The binder covers a mostly helical surface of an anti-sigma factor antagonist from an uncultured Sulfurovum species, where hydrophobic side chains lie among polar and charged ones. The structures here are models, so every effect on binding is a prediction, not a measurement.

Target: MTKITQVENSKQIIVDIKRKKLDVSNMKALKDDILKVIGEENHHLIINLKEVEFIDSSGLSVLISVFKHLKTLEGSLELSALNEQPIELLEITQLDKIFTITEASN

Starting design, a 92-residue minibinder: GKSFFEYIFEFIEEFKEAFLKKDKKGMKELFKYYLDKVKDSKLSKIFKIILKFIQFDIKQRGKNSKDPKDIDQAEDSLFEFDFEDYVELLAN

This is the structural model for those sequences.
Amino acid sequence: MTKITQVENSKQIIVDIKRKKLDVSNMKALKDDILKVIGEENHHLIINLKEVEFIDSSGLSVLISVFKHLKTLEGSLELSALNEQPIELLEITQLDKIFTITEASN
Amino acid sequence: GKSFFEYIFEFIEEFKEAFLKKDKKGMKELFKYYLDKVKDSKLSKIFKIILKFIQFDIKQRGKNSKDPKDIDQAEDSLFEFDFEDYVELLAN
């Protein structure tokens, strides 16, 4: 379940994740939704994780896959509004040094 | 000698096998073996990060759900993780 918003006066798309968990139960559907958002011209994506309280390794694989896909299109990925467990996951995996993160608390 | 990625992928394949067998002692011995064998400081750092990630993921499985169905699915999530993509990000 996602909400998609085009940022006016920019080529950015905001994807709001309306789930408390990103895990094996919903990761495939989420990946499909995000890939549909990534069109031929709009390759700058902000994923709003405000409602996401938990990410497991399968959910993390989605973020990695999306990041690498956007990189091949010379686009960008930004993660915003991360909660405590997702921040800890990114720090442990060192992906906090690779992903662009905004409004994250550390 | 083996290349940087060959060590990592060899470890990952052996770890996945031990994980499927639920061999906790085997997984621990595997980490010790590869950390001991790898003397390169950059490669050693990457192995330590992978160790921390796997330990974190296993620990989270016990906190996430007590439903046997959810527990079985959570065990599969680490097996489905694309370590090759992840390691390539870390190495570059």

Mutations are always in the binder. Each mutant is built from, and compared with, the incumbent: the best design so far.

## Mutant 1

Problem: What does E88M do in helix 5?

Solution: It is predicted to be tolerated, and the incumbent stays. Binder Glu88 forms a salt bridge with target Lys68, whereas methionine finds no lasting partner. The bridge seems dispensable, perhaps because binder Asp85 also pairs with that lysine.

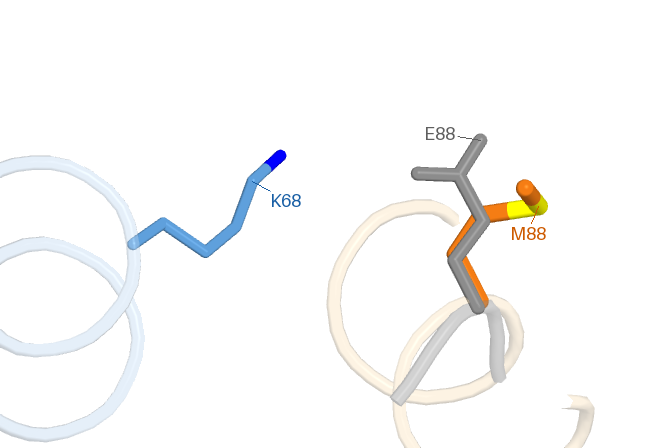
E88M beside target Lys68, with the old side chain gray, the new one orange and target residues blue. In every panel, a dashed line is a polar contact in that particular model; the text counts only contacts that most of the models share.

## Mutant 2

Problem: How does S77Q fare in helix 4?

Solution: No real change is expected, so it is not adopted. Binder Ser77 hydrogen-bonds to target Ser57; the longer glutamine gives that up and rests against target Val24, which binder Gln73 stops touching. The gains and losses may cancel.

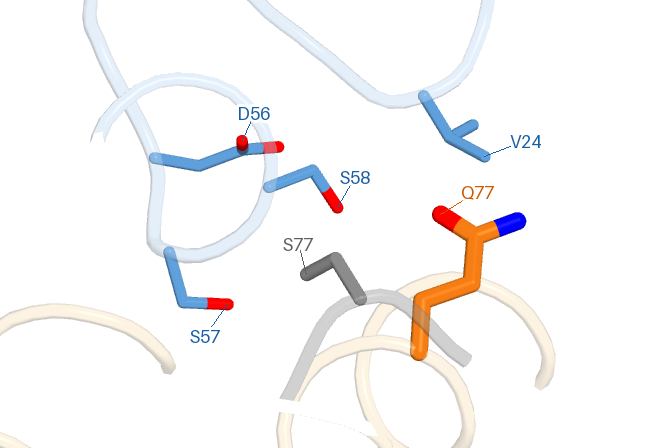
S77Q with target Val24, Asp56, Ser57 and Ser58.

## Mutant 3

Problem: What follows from A74G in helix 4 with F81Y in the next loop?

Solution: The pair is expected to hurt and is dropped. Position 74 has no stable target contact either way, and Tyr81 meets target Ser57, Leu60, Ser61 and Ile64 just as phenylalanine does. However, binder Ser77 and Asp82 lose hydrogen bonds to those serines. Glycine may loosen the helix, or the added hydroxyl may suit this largely nonpolar patch poorly.

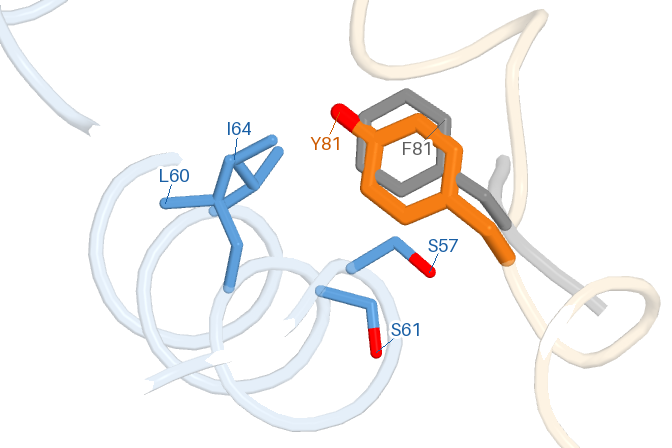
F81Y with target Ser57, Leu60, Ser61 and Ile64.

## Mutant 4

Problem: What happens with F56N in helix 3 and Y86S in helix 5?

Solution: Together they are predicted to be severely damaging, and the mutant cannot be placed reliably on the target. In the incumbent, Phe56 lies against target Gln85, Glu88, Leu89 and Ile92, while Tyr86 covers target Ile64, Thr93 and Leu95. Small polar side chains probably cannot fill these spaces, though either mutation could dominate.

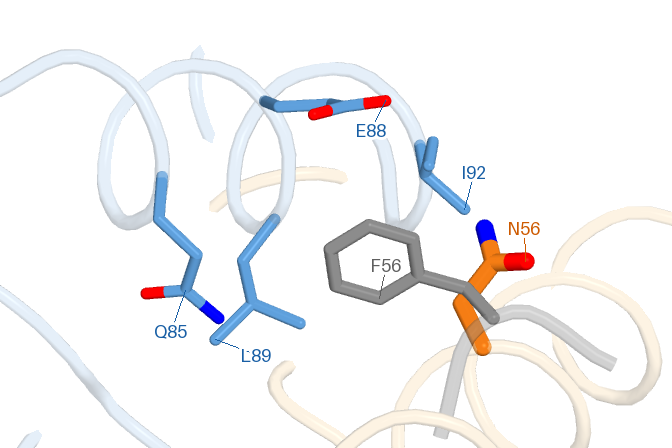
F56N, overlaid on the incumbent's pose, with target Gln85, Glu88, Leu89 and Ile92.

## Mutant 5

Problem: And D57P in helix 3 with Y86E?

Solution: These are expected to hurt badly, again leaving the binding position uncertain. The incumbent's Asp57 hydrogen-bonds to the backbone of target Ser57. Proline lacks that polar side chain and tends to disrupt helices, while glutamate at 86 would bring charge near target Ile64 and Leu95. Either could explain the result.

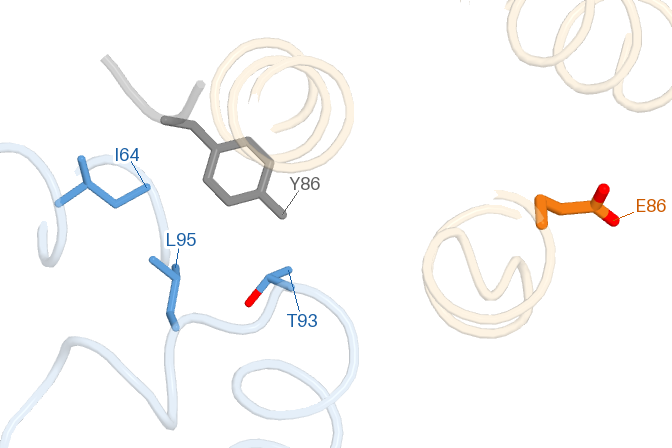
Y86E, overlaid on the incumbent's pose, with target Ile64, Thr93 and Leu95.

## Mutant 6

Problem: What comes of N64L in helix 3 and L90F in helix 5?

Solution: The prediction is neutral, and the incumbent stands. Binder Leu64 touches target Phe54, as asparagine does. Phe90 settles against target Gln94, Leu95 and Ile98, in a region leucine only grazes, yet the extra packing brings no evident benefit.

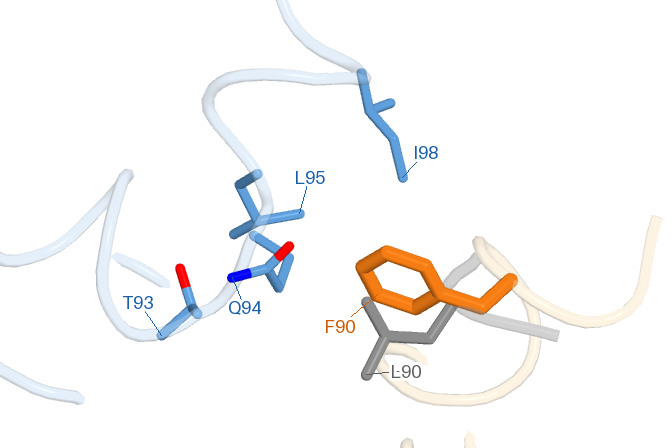
L90F with target Thr93, Gln94, Leu95 and Ile98.

## Mutant 7

Problem: Does the shortening in E88D matter?

Solution: It is predicted to be tolerated, without displacing the incumbent. Aspartate keeps the salt bridge to target Lys68. Together with E88M, this suggests a permissive position.

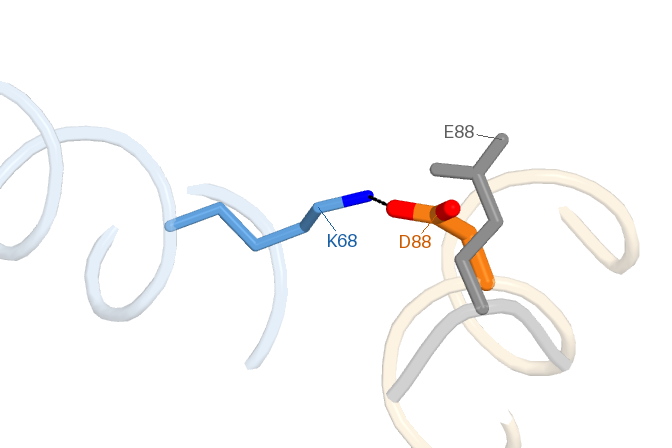
E88D with target Lys68.

## Mutant 8

Problem: What do D57E and R61Y do in helix 3?

Solution: The pair is predicted to be advantageous and becomes the incumbent. Binder Glu57 keeps the hydrogen bond to the backbone of target Ser57, also bonds to its side chain, and lies against both it and target Asp56. Binder Arg61 only brushes that serine, whereas Tyr61 contacts target Phe54 and hydrogen-bonds to target Asp56.

Broader coverage plausibly outweighs placing Glu57 near another negative charge, but neither mutation can be credited alone.

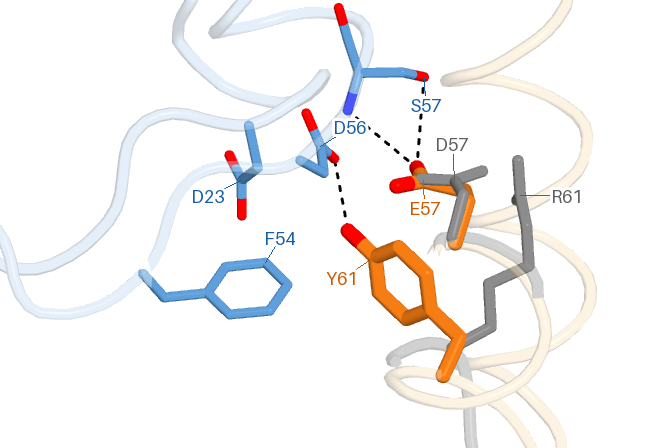
D57E and R61Y with target Asp23, Phe54, Asp56 and Ser57.

## Mutant 9

Problem: How does Q60R in helix 3 combine with E88L?

Solution: The combination is expected to hurt and is set aside. Arg60 still touches target Phe54 but loses glutamine's hydrogen bond to target Gln85, and Leu88 cannot pair with target Lys68. Binder Tyr61 also loses its bond to target Asp56. Since E88M loses the salt bridge harmlessly, the disturbance around helix 3 is the likelier cause, though unproven.

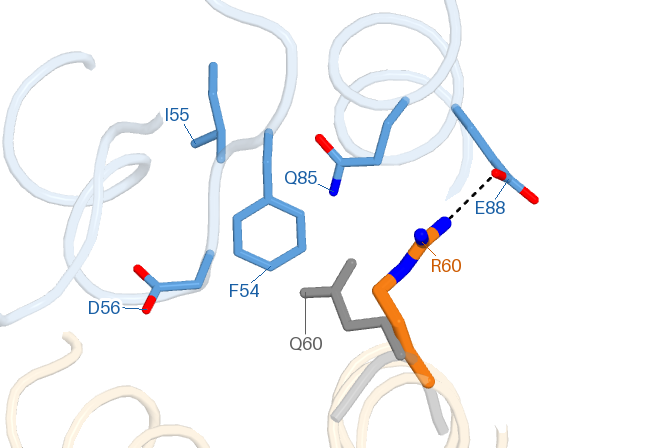
Q60R with target Phe54, Ile55, Asp56, Gln85 and Glu88.

## Mutant 10

Problem: What is the effect of F56Y?

Solution: Binding is expected to stay much the same, so phenylalanine remains. Tyrosine preserves the ring's contacts with target Glu88, Leu89 and Ile92 and adds hydrogen bonds to target Gln85 and Glu88. These may merely replace bonds to water.

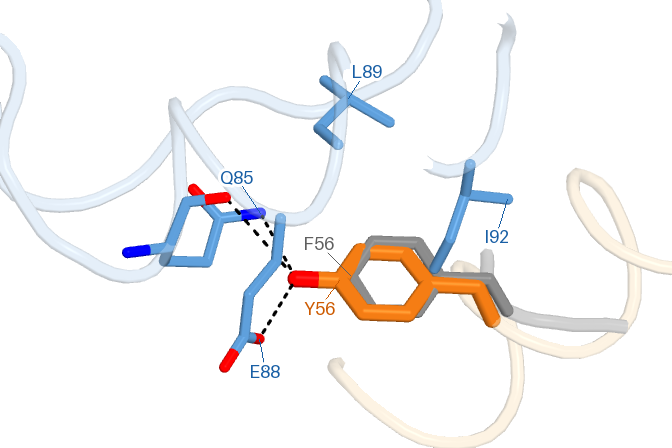
F56Y with target Gln85, Glu88, Leu89 and Ile92.

## Mutant 11

Problem: What about F56K with Y61V?

Solution: This mutant is predicted to be damaging and is not kept. Lys56 gains a salt bridge to target Glu88 and still touches target Ile92, but leaves target Leu89. Val61 loses tyrosine's hold on target Phe54 and Asp56, and binder Glu57 loses its backbone bond to target Ser57. The new charge pair apparently cannot make up for removing both rings.

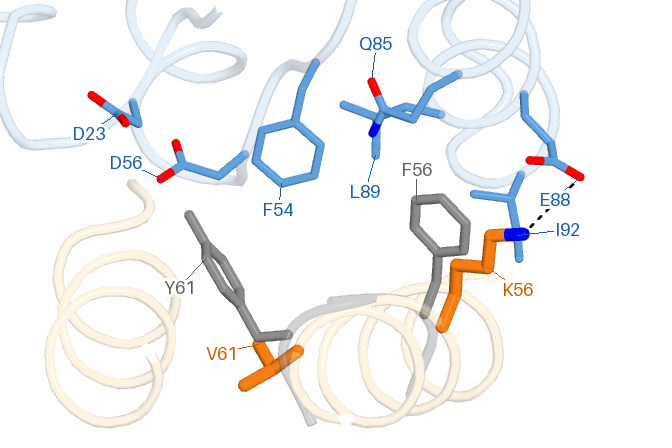
F56K and Y61V with target Asp23, Phe54, Asp56, Gln85, Glu88, Leu89 and Ile92.

## Mutant 12

Problem: What does Y86H do?

Solution: It is predicted to be strongly advantageous and becomes the incumbent. Like tyrosine, histidine hydrogen-bonds to the backbone of target Thr93 and lies against target Thr93 and Leu95, but it no longer reaches target Ile64. Binder Leu90 gains contact with target Gln94, while binder Ser77 loses some polar contacts. The smaller ring may let helix 5 seat better, although the contacts do not account for so large a gain.

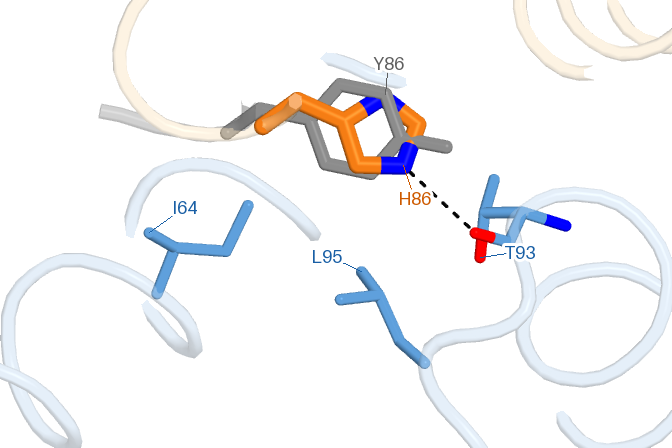
Y86H with target Ile64, Thr93 and Leu95.

## Mutant 13

Problem: How do I49M and E57N fare in helix 3?

Solution: They are expected to hurt greatly and are discarded. Met49 keeps isoleucine's contact with target Thr93 but not Gln94. Asn57 retains the bond to the backbone of target Ser57, yet loses glutamate's side-chain bond and its packing against target Asp56 and Ser57. Relieving the nearby like charges seems not to offset these combined losses.

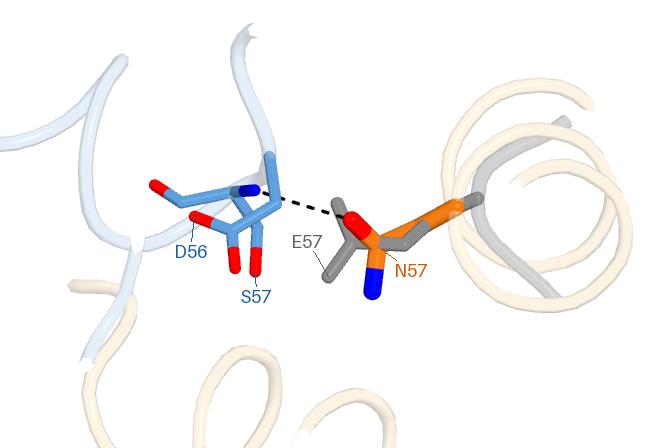
E57N with target Asp56 and Ser57.

## Mutant 14

Problem: What results from E57D with L78Q in helix 4?

Solution: A damaging effect is predicted, and the incumbent holds. Binder Asp57 still hydrogen-bonds to target Ser57 but lacks glutamate's packing. Gln78 only skims that serine, and the backbone bonds to it from binder positions 77 and 78 disappear. Shorter reach, a shifted helix 4, or both may be responsible.

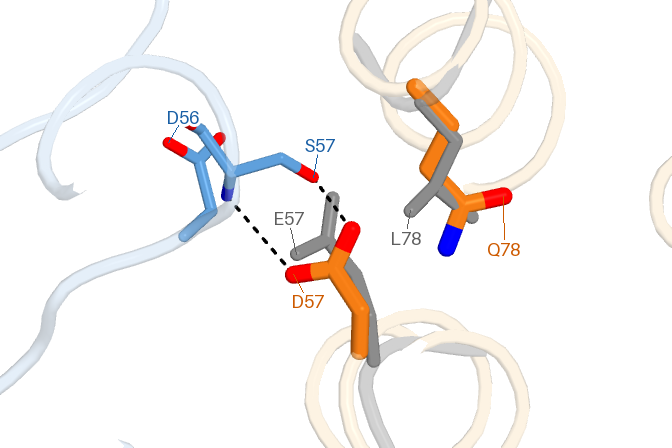
E57D and L78Q with target Asp56 and Ser57.

## Mutant 15

Problem: What happens when Q73F in helix 4 accompanies F81Y?

Solution: The pair is predicted to be highly damaging, with no dependable model of the complex. The incumbent's Gln73 touches target Val24, and its Phe81 covers the patch around target Leu60 and Ile64. Both mutants containing Tyr81 fare poorly, which casts suspicion on the hydroxyl, but each carries another mutation.

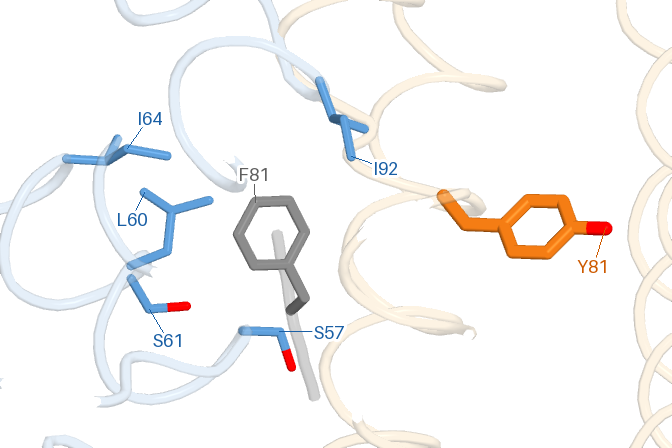
F81Y, overlaid on the incumbent's pose, with target Ser57, Leu60, Ser61, Ile64 and Ile92.

## Mutant 16

Problem: How does Q60H combine with S77Q?

Solution: Expect these to hurt substantially; neither is kept. His60, like glutamine, makes only glancing contact with target Phe54. Gln77 trades hydrogen bonds to target Ser57 and Ser58 for contact with target Val24, and binder Tyr61 loses its packing on target Phe54 and its bond to target Asp56. S77Q alone is tolerated in the starting design, so the cost may come from histidine, the pairing or the changed background.

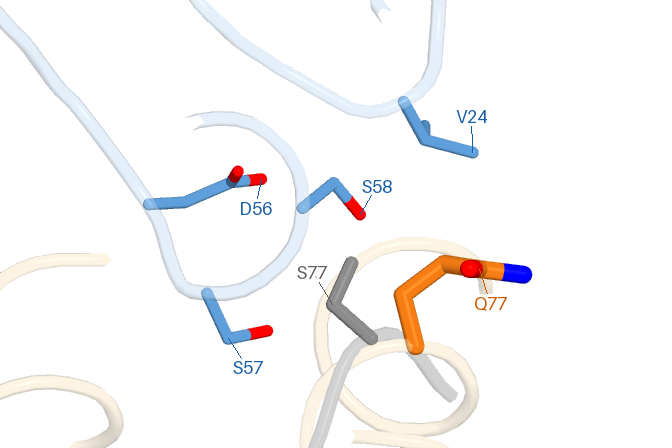
S77Q with target Val24, Asp56, Ser57 and Ser58.

## What the target wants

The best design is mutant 12, carrying D57E, R61Y and Y86H. It is predicted to bind far better than the start, with a confidently modelled interface.

Final design: GKSFFEYIFEFIEEFKEAFLKKDKKGMKELFKYYLDKVKDSKLSKIFKIILKFIQFEIKQYGKNSKDPKDIDQAEDSLFEFDFEDHVELLAN

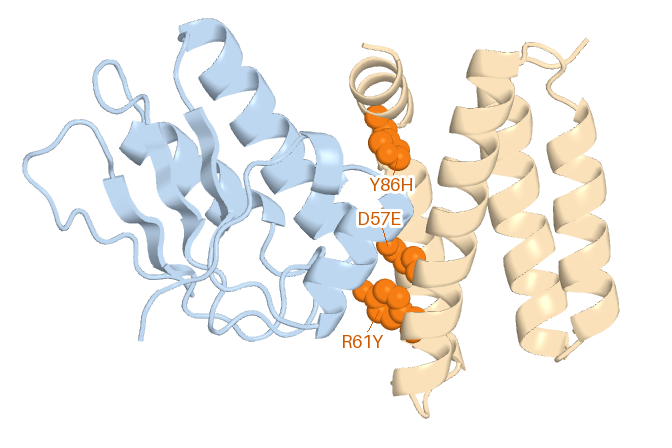
The final complex, with the target pale blue, the binder pale orange and side chains that differ from the start as orange spheres.

The predictions favor a hydrophobic center. Binder Phe53 and Phe81 flank target Leu60, and an aromatic ring at binder position 56 covers target Leu89 and Ile92. Binder Ile49 and Leu89 extend the packing toward target Thr93 and Phe67, respectively. At binder position 86, the clearest single preference is histidine, a compact ring that bonds to the backbone of target Thr93.

Around target Phe54, Asp56 and Ser57, the models favor binder Glu57 and Tyr61 together, supported by hydrogen bonds from binder Ser77 and the Leu78 backbone. Binder Asp85 pairs with target Lys68, while binder position 88 accepts several side chains.

The predictions caution against replacing the rings at binder positions 56, 61 and 86 with small or charged residues, shortening Glu57, replacing Gln60 or adding a hydroxyl to Phe81. These warnings all come from paired mutations, so the blame on any one position remains an inference.